Reading the interface of a minibinder against a TIGR02646 family protein

A proline set within a helix, its ring offering a small nonpolar surface, is the most distinctive residue of this site on a TIGR02646 family protein from Enterobacterales. Other helical residues and several loops surround it. The binder is a 70-residue minibinder that faces the site with two helices and the loop between them. All structures here are computed, and every change in binding is a prediction, not a measurement.

Target sequence: MRQIIKNKEPIELTTYKKIKDAEYDGPNFTPVKAIVRSSLLNEQGFLCAYCMRRINFETMKIEHWACQQKHPNHQLDYANLLACCLGHEGCSPHEQTCDTLKGSCELKFSPANSHHRINDIIRYDFLGEISSTDDSFNMQINKVLNLNKSRLKLNRREALKVIQAKLAEKIGSRKSAEIQKLINIYNQKNSQGKFFEYYGIIIYYLQKKFN

Starting binder: GEEEMSQEGAELYVALLKAFLARSKEYPKDTRKKIFAIFEKYLKQIENVSPDLGEEYAELLARLREALNS

Co-folded model of the target and the binder:
Amino acid sequence: MRQIIKNKEPIELTTYKKIKDAEYDGPNFTPVKAIVRSSLLNEQGFLCAYCMRRINFETMKIEHWACQQKHPNHQLDYANLLACCLGHEGCSPHEQTCDTLKGSCELKFSPANSHHRINDIIRYDFLGEISSTDDSFNMQINKVLNLNKSRLKLNRREALKVIQAKLAEKIGSRKSAEIQKLINIYNQKNSQGKFFEYYGIIIYYLQKKFN
Amino acid sequence: GEEEMSQEGAELYVALLKAFLARSKEYPKDTRKKIFAIFEKYLKQIENVSPDLGEEYAELLARLREALNS
């Protein structure tokens, strides 16, 4: 999980919200929903907001961080909307992750809220486990989002191996300036507008090496 | 349901397509194609509501299609 810098609200959503009694999935929402999906993918570099797996236009769900059931007045608030993976939808609850498992549950912090400082409270280990320095949010990472499911830990370990292999291409230790250059590369979208899959653990690893 | 599109709905779709066309290059080409396909589905419904709005909508779709191929 890593901070999302929100785009400006798409004008198509702003236009839709001028309609009397406008609601999420209401009449004529289909093209607006597609534009919102595309804007969310763009700002997230085609990664799930919670687990950071690769997502695409066809393989995503729009997540309401403040859920529609409990927060109906936020259903069209762009700052409340995230792109998420399918989270093993249709499988048993213990297989489900991210927004699919979360449902109408509350979360203490949002990756899309800069005041929550998500990058400062998320930690990774070399086994691919994710945790939080906040005990309540750490519980939610495991129970509400299921982000330490065996498959997700394995996928984060594989992403970590990519950066470890890159560092091994050069004999000797790297200078702090070289590590910072790698951090800057992974913090940027590529030419296709994508972040590297699971790049949160990569940045966390590089930052620890910097120390 | 297959409810008839209202005049206000047809006007909204024209406005949404105009807004998207003006900013379509901000999206990846593959994404532009997918959103184009979504807008294209409503052409017949808009034409049934208003031939004038349908003509405008069809012209906007043609401009967006050209932008996809150029």
């Amino acid at each position: 999980m890593r901070q999302i810098i929100k785009n400006k609200e798409p004008i198509e959503l702003t236009t839709y919200k001028k309609i009397k009694d406008a609601e999420y999935d209401g009449p004529n929402f289909t093209p607006v929903k597609a534009i919102v999906r595309s804007s969310l993918l763009n700002e997230q570099g085609f990664l799930c907001a919670y687990c950071m797996r690769r997502i695409n236009f066809e393989t995503m769900k729009i997540e309401h961080w403040a859920c529609q059931q409990k927060h109906p007045n936020h259903q069209l608030d762009y700052a409340n909307l995230l792109a998420c993976c399918l989270g093993h939808e249709g499988c048993s609850p213990h297989e489900q992750t991210c927004d699919t498992l979360k449902g109408s549950c509350e979360l203490k912090f949002s990756p899309a809220n800069s005041h929550h400082r998500i990058n400062d409270i998320i930690r990774y280990d070399f086994l691919g486990e994710i945790s939080s320095t906040d005990d309540s949010f750490n519980m939610q990472i495991n129970k509400v989002l299921n982000l330490n499911k065996s498959r997700l830990k394995l996928n984060r370990r594989e992403a970590l191996k990519v950066i470890q292999a890159k560092l091994a291409e050069k004999i000797g230790s790297r200078k702090s300036a070289e590590i910072q250059k790698l951090i800057n590369i992974y913090n940027q979208k590529n030419s296709q507008g994508k972040f590297f899959e699971y790049y949160g653990i990569i940045i966390y690893y590089l930052q620890k090496k910097f120390n | 349901g297959e409810e008839e599109m209202s005049q206000e709905g047809a006007e909204l779709y024209v406005a949404l397509l105009k807004a998207f066309l003006a900013r379509s290059k901000e999206y990846p080409k593959d994404t532009r194609k997918k959103i184009f396909a979504i807008f294209e589905k409503y052409l017949k419904q808009i034409e049934n509501v208003s031939p004038d709005l349908g003509e405008e909508y069809a012209e906007l779709l043609a401009r967006l299609r050209e932008a996809l191929n150029s």

Each trial makes replacements in the best design so far, initially the starting binder, and is compared with it.

Problem. Leu12, in the binder's first helix, rests against target Ile19 and Asn28. What does L12M do?

Solution. Predicted affinity falls sharply. Methionine keeps target Ile19 and trades Asn28 for Thr15 and Tyr16. The contacts alone do not explain the loss, though branched leucine may fit better than a flexible chain. Leucine stays.

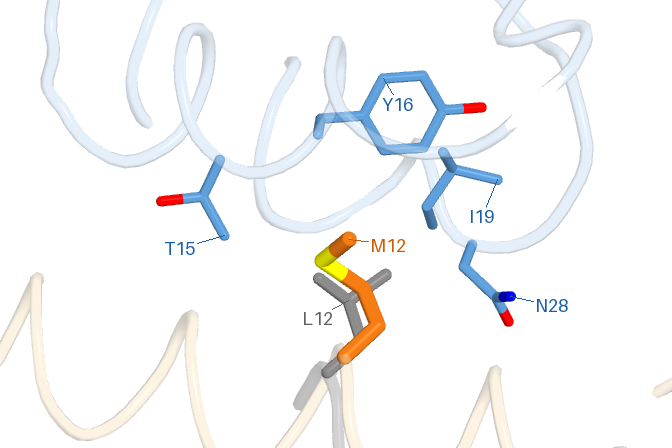
L12M near target Thr15, Tyr16, Ile19 and Asn28, with the old side chain gray, the new one orange and target residues blue. Here and below, any dashes link polar atoms that lie close in one sampled model; some don't hold up in repeat predictions, and the text doesn't count them.

Problem. What happens with P28M + F39L, in the binder's loop and second helix?

Solution. The pair is expected to hurt badly. Binder Met28 packs against target Phe46, which proline only grazed, and Gln192. But binder Leu39 scarcely reaches target Pro31, where phenylalanine covered both Pro31 and Ile35, and binder Leu16 loses target Thr15. Lost aromatic packing or a loosened loop could be responsible. Neither replacement is kept.

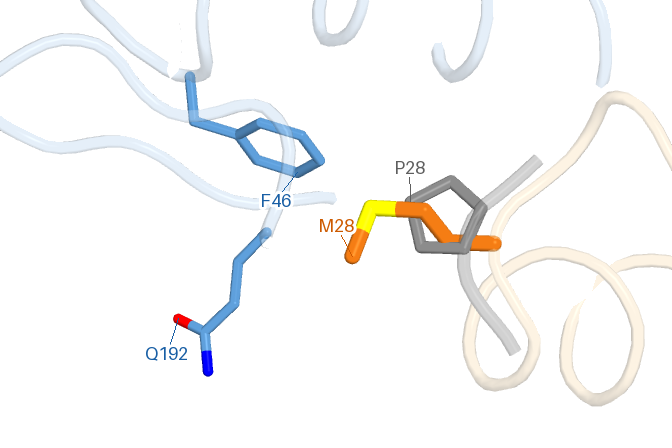
P28M with target Phe46 and Gln192.

Problem. How does Y27T + T31W fare, with a smaller side chain in the binder's loop and a larger one in its second helix?

Solution. Predicted binding is reduced. Binder Trp31 keeps threonine's contact with target Phe57, adds Arg37 and Ser38, and hydrogen bonds to the Ala34 backbone. However, binder Thr27 largely gives up tyrosine's contact with target Ser38, and binder Lys34 stops packing on target Glu58. These losses may outweigh the gains, and both replacements are dropped.

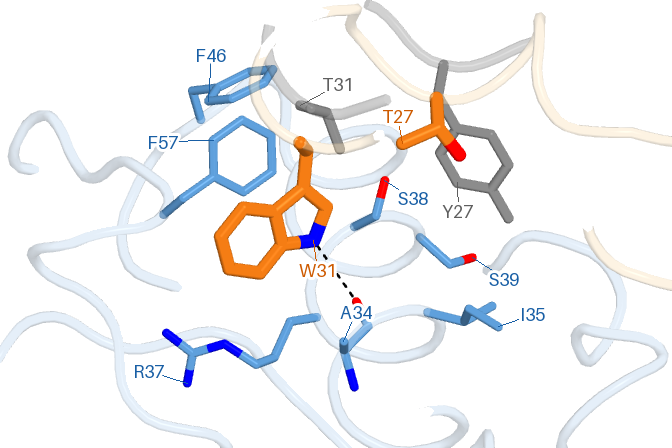
T31W and Y27T with target Ala34, Arg37, Ser38 and Phe57.

Problem. Leu16, in the binder's first helix, lies against target Glu12, Thr15 and Val32. What is the effect of L16R?

Solution. It is computed to be strongly unfavorable, and the binder no longer has a reliable placement. Despite the nearby glutamate, this spot probably needs a compact nonpolar group and cannot accommodate a long, charged one. Leucine remains.

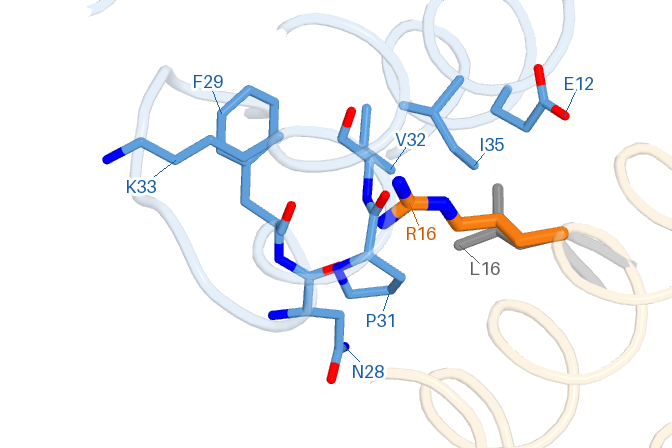
L16R, overlaid on the earlier design's pose, with target Glu12, Pro31, Val32 and Ile35.

Problem. What follows from L12I + E26M, both in the binder's first helix?

Solution. Predicted affinity drops steeply. Binder Ile12 holds target Ile19 but not Asn28, while binder Met26 loses glutamate's faint touch on target Asn42. Binder Arg23 gains target Ile11, and binder Lys34 loses its packing on target Glu58. Isoleucine branches nearer the backbone than leucine and may fit poorly, but its effect is not isolated. The pair is discarded.

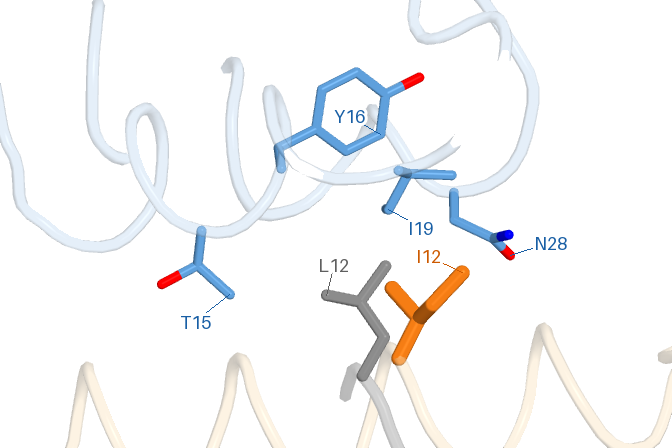
L12I with target Thr15, Tyr16, Ile19 and Asn28.

Problem. What does adding a hydroxyl do in A19S, in the binder's first helix?

Solution. Predicted binding is essentially unchanged. Serine sits against target Glu12 just as alanine did, suggesting that either small side chain fits. Alanine is retained.

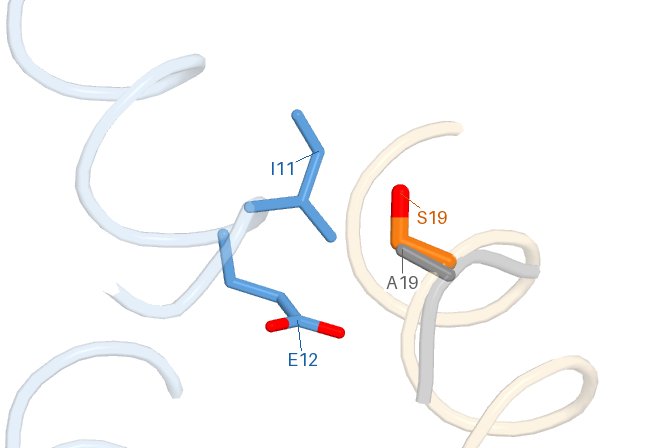
A19S with target Ile11 and Glu12.

Problem. How does the design respond to E26I + K34R, one in each binder helix?

Solution. The pair is computed to be about neutral. Binder Ile26 finds no lasting partner. Like lysine, binder Arg34 packs on target Phe57 and forms a salt bridge with Glu58, although it no longer packs against that glutamate. Keeping the positive charge seems sufficient. Neither is carried forward.

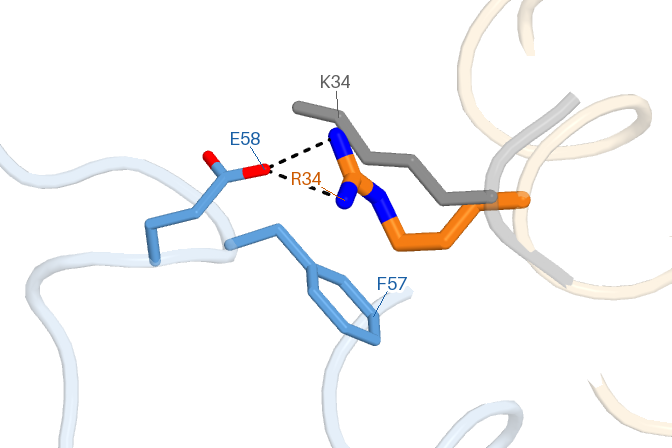
K34R with target Phe57 and Glu58.

Problem. What comes of reversing a charge with E26R, at the end of the binder's first helix?

Solution. Predicted affinity holds about level. Arginine forms a salt bridge with target Glu12, while binder Tyr27 gains target Ser39 and binder Thr31 gains target Ser38. A salt bridge at the rim competes with water, which may explain the lack of benefit. Glutamate stays.

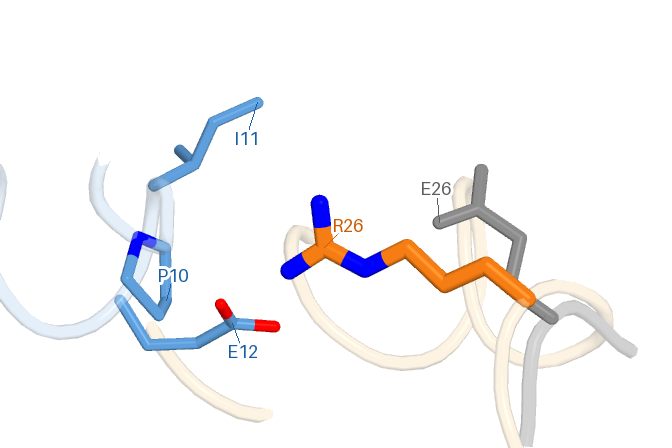
E26R with target Pro10, Ile11 and Glu12.

Problem. Binder Tyr13, in the first helix, packs on target Asn28 and Pro31 and hydrogen bonds to Asn28. What does Y13R + A19S do?

Solution. It is predicted to impair binding. Binder Arg13 keeps the bond and packing with target Asn28 but leaves Pro31, which binder Tyr42 now touches. Binder Ser19 adds a hydrogen bond to target Glu12. Because A19S alone was neutral, the likely cause is removing the aromatic ring from the proline. Both are set aside.

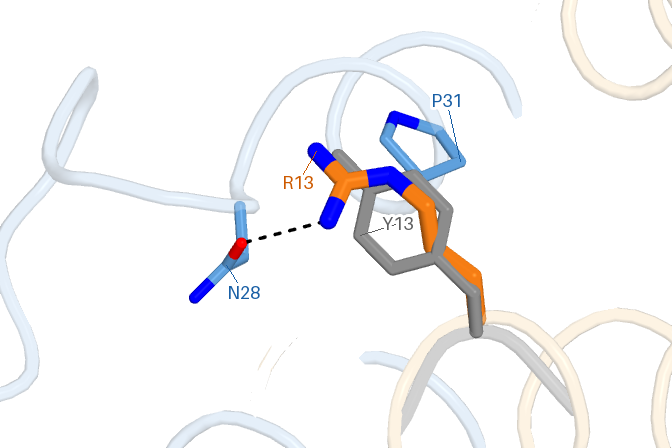
Y13R with target Asn28 and Pro31.

Problem. Binder Tyr13 and Phe39 both touch target Pro31. What is the result of Y13N + F39V?

Solution. Predicted binding is greatly reduced. Binder Asn13 retains only the hydrogen bond to target Asn28. Binder Val39 just brushes target Pro31 and misses Ile35. Binder Tyr42 again meets the proline, apparently without compensating for the lost rings. The blame cannot be divided, and neither replacement is adopted.

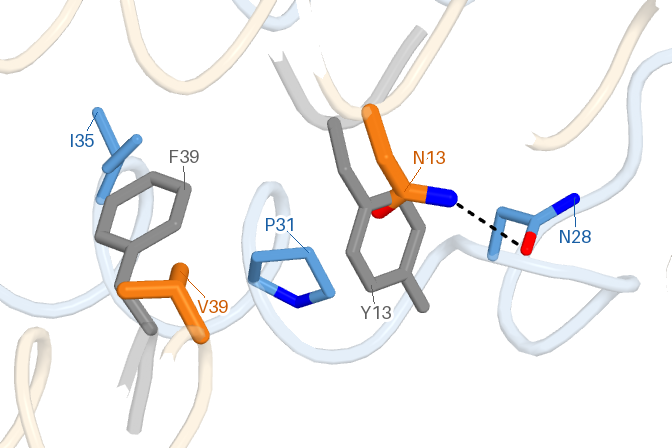
Y13N and F39V with target Asn28, Pro31 and Ile35.

Problem. What happens when Y13F removes the hydroxyl from the binder's tyrosine?

Solution. Predicted affinity rises. Phenylalanine still packs on target Asn28 and Pro31, although the hydrogen bond disappears and binder Leu12 loses target Asn28. Arginine and asparagine kept that bond in designs that fared worse, so the ring appears to be what counts. The hydroxyl may cost more to remove from water than its bond repays. Y13F becomes the best design so far.

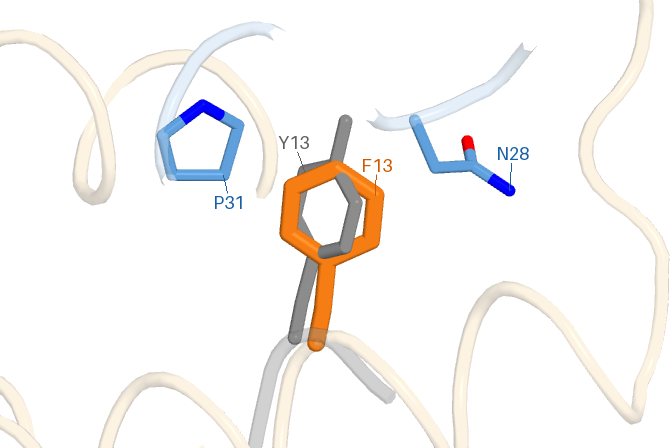
Y13F with target Asn28 and Pro31.

Problem. How does E2T + I35V fare, near the binder's N-terminus and in its second helix?

Solution. The combination is expected to hurt severely. Binder position 2 stays clear of the target with either residue. Binder Ile35 sat firmly on target Ala34 and Ile35, which the shorter valine hardly reaches. That thinner packing is the likelier cause, though it is not tested alone. Both are rejected.

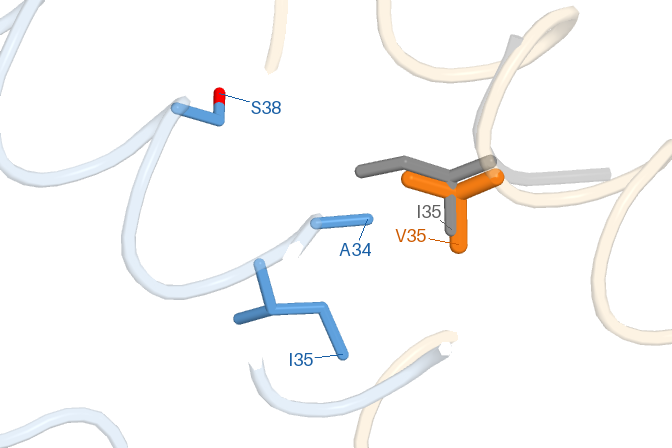
I35V with target Ala34, Ile35 and Ser38.

Problem. Ile38, in the binder's second helix, packs against target Thr30 and Pro31. What does I38A change?

Solution. It is predicted to impair binding greatly, and no dependable bound arrangement emerges. Alanine's methyl group presumably leaves a gap where isoleucine covered the target helix. Isoleucine is kept.

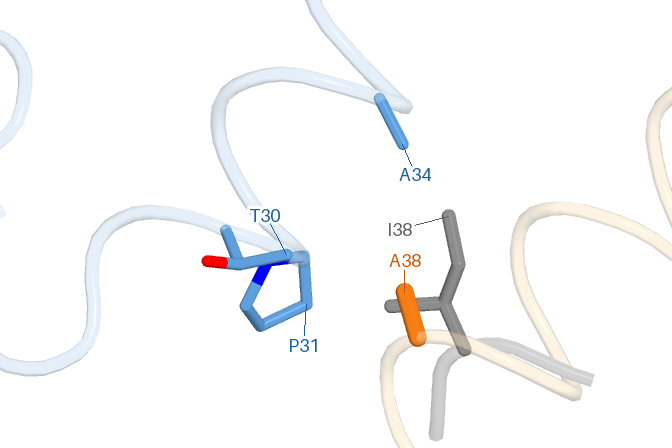
I38A with target Thr30, Pro31 and Ala34.

Problem. What is the effect of V49A, farther along the binder's second helix?

Solution. It is expected to make little difference. Neither side chain makes lasting contact with the target, so this trimming probably leaves the interface undisturbed. Valine stays.

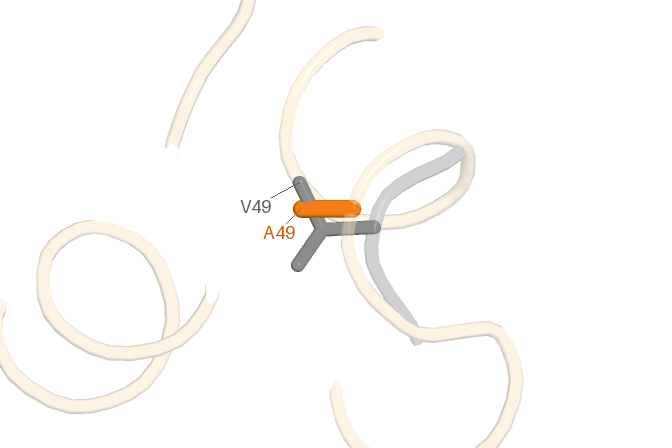
V49A, with no target residue near enough to be drawn.

Problem. Phe20, in the binder's first helix, packs on target Ile35 and shares a backbone hydrogen bond with target Glu12. What about F20L?

Solution. It is computed to be highly unfavorable. Leucine loses both interactions and only skims target Glu12. Binder Leu16 also loses target Thr15, and binder Ile35 loses target Ala34, suggesting that the ring supports its neighbors. Binder Arg23 gains a salt bridge to target Glu12 and binder Tyr42 reaches target Pro31, evidently too little in return. Phenylalanine remains.

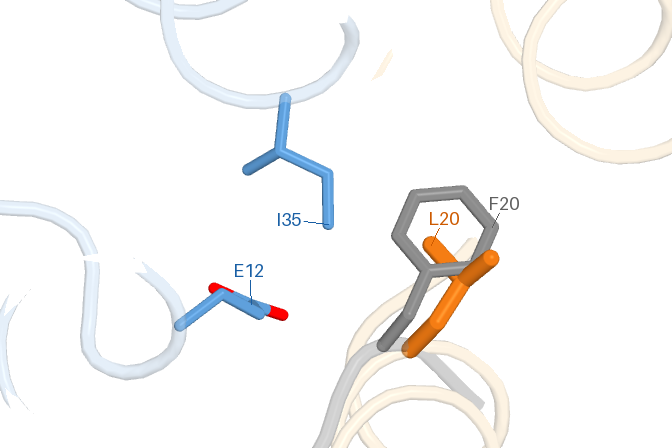
F20L with target Glu12 and Ile35.

Problem. What does K34E do in the binder's second helix?

Solution. Predicted affinity falls. Glutamate still packs on target Phe57, but the salt bridge with target Glu58 gives way to neighboring negative charges. Repulsion is a reasonable explanation, consistent with the tolerance for arginine here. Lysine is retained.

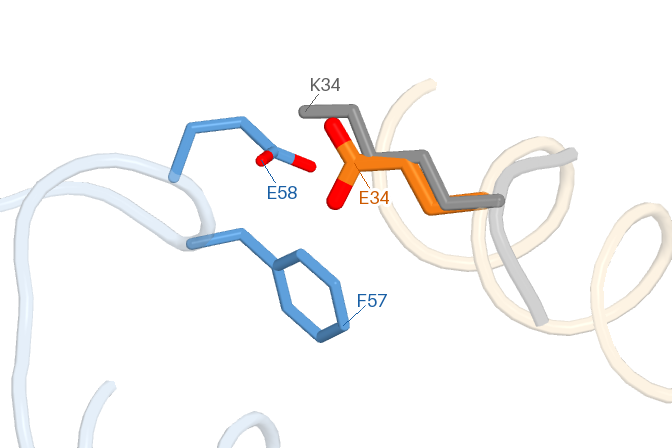
K34E with target Phe57 and Glu58.

Problem. What results from T31H + S70Q, in the binder's second helix and at its C-terminus?

Solution. The pair is predicted to improve binding. In the best design so far, binder Thr31 only grazes target Ser38. Histidine hydrogen bonds to that serine and packs against it, Phe46 and Phe57, while binder Tyr27 gains target Ile35. A polar ring seems suited to a hydroxyl flanked by aromatics. Binder position 70 stays off the interface, making histidine the probable, though not isolated, contributor. The earlier tryptophan came with the loss of Tyr27, so it is no direct comparison. Both replacements are carried forward.

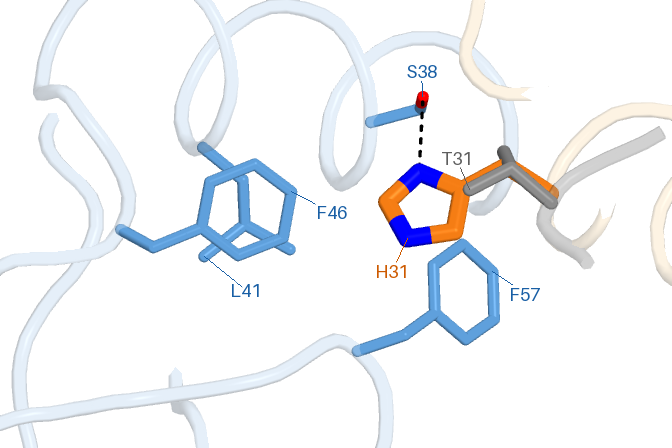
T31H with target Ser38, Leu41, Phe46 and Phe57.

Problem. Binder Leu12 now lies against target Tyr16 and Ile19, and binder Ile35 against target Ala34 and Ile35. What does L12E + I35E do?

Solution. Predicted binding is drastically reduced, and the binder's position becomes uncertain. Burying carboxylates against these largely nonpolar patches is probably costly, although either replacement could dominate. Neither is kept.

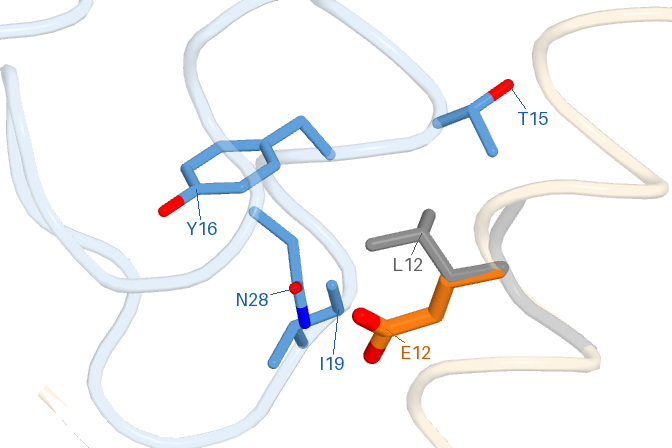
L12E, overlaid on the earlier design's pose, with target Thr15, Tyr16, Ile19 and Asn28.

The best design overall is Y13F + T31H + S70Q. Its predicted binding is greatly improved over the start, and its interface is modelled with confidence.

Final binder: GEEEMSQEGAELFVALLKAFLARSKEYPKDHRKKIFAIFEKYLKQIENVSPDLGEEYAELLARLREALNQ

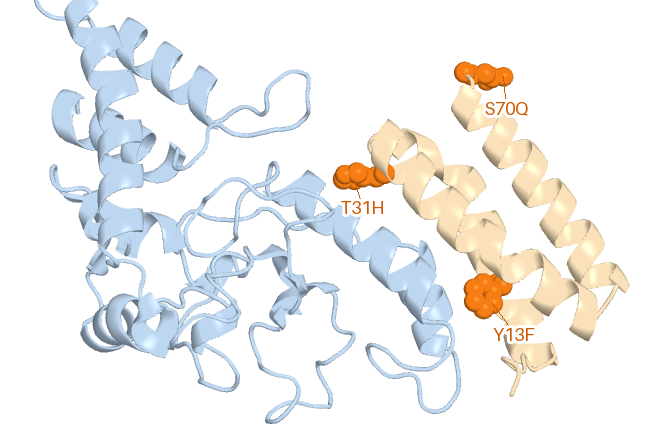
The whole final complex, with the target pale blue, the binder pale orange and side chains that differ from the start as orange spheres.

For this target, the predictions favor close nonpolar packing around its Pro31 and Ile35. On the binder, that means phenylalanine at 13 and 20, isoleucine at 38 and, on evidence from paired replacements, isoleucine at 35 and phenylalanine at 39. Leucines at binder positions 12 and 16 extend the packing toward target Ile19 and Val32.

Toward the edge, the predictions favor histidine at binder position 31, facing target Ser38, Phe46 and Phe57, probably with Tyr27 retained beside it. Binder position 34 suits lysine or arginine opposite target Glu58. Position 19 accepts alanine or serine, and positions 26 and 49 tolerate the changes tried.

The computed outcomes argue against shrinking the central side chains, putting charges into nonpolar patches or facing target Glu58 with another acid. They also discourage trading a well-packed ring for a side chain that merely hydrogen bonds.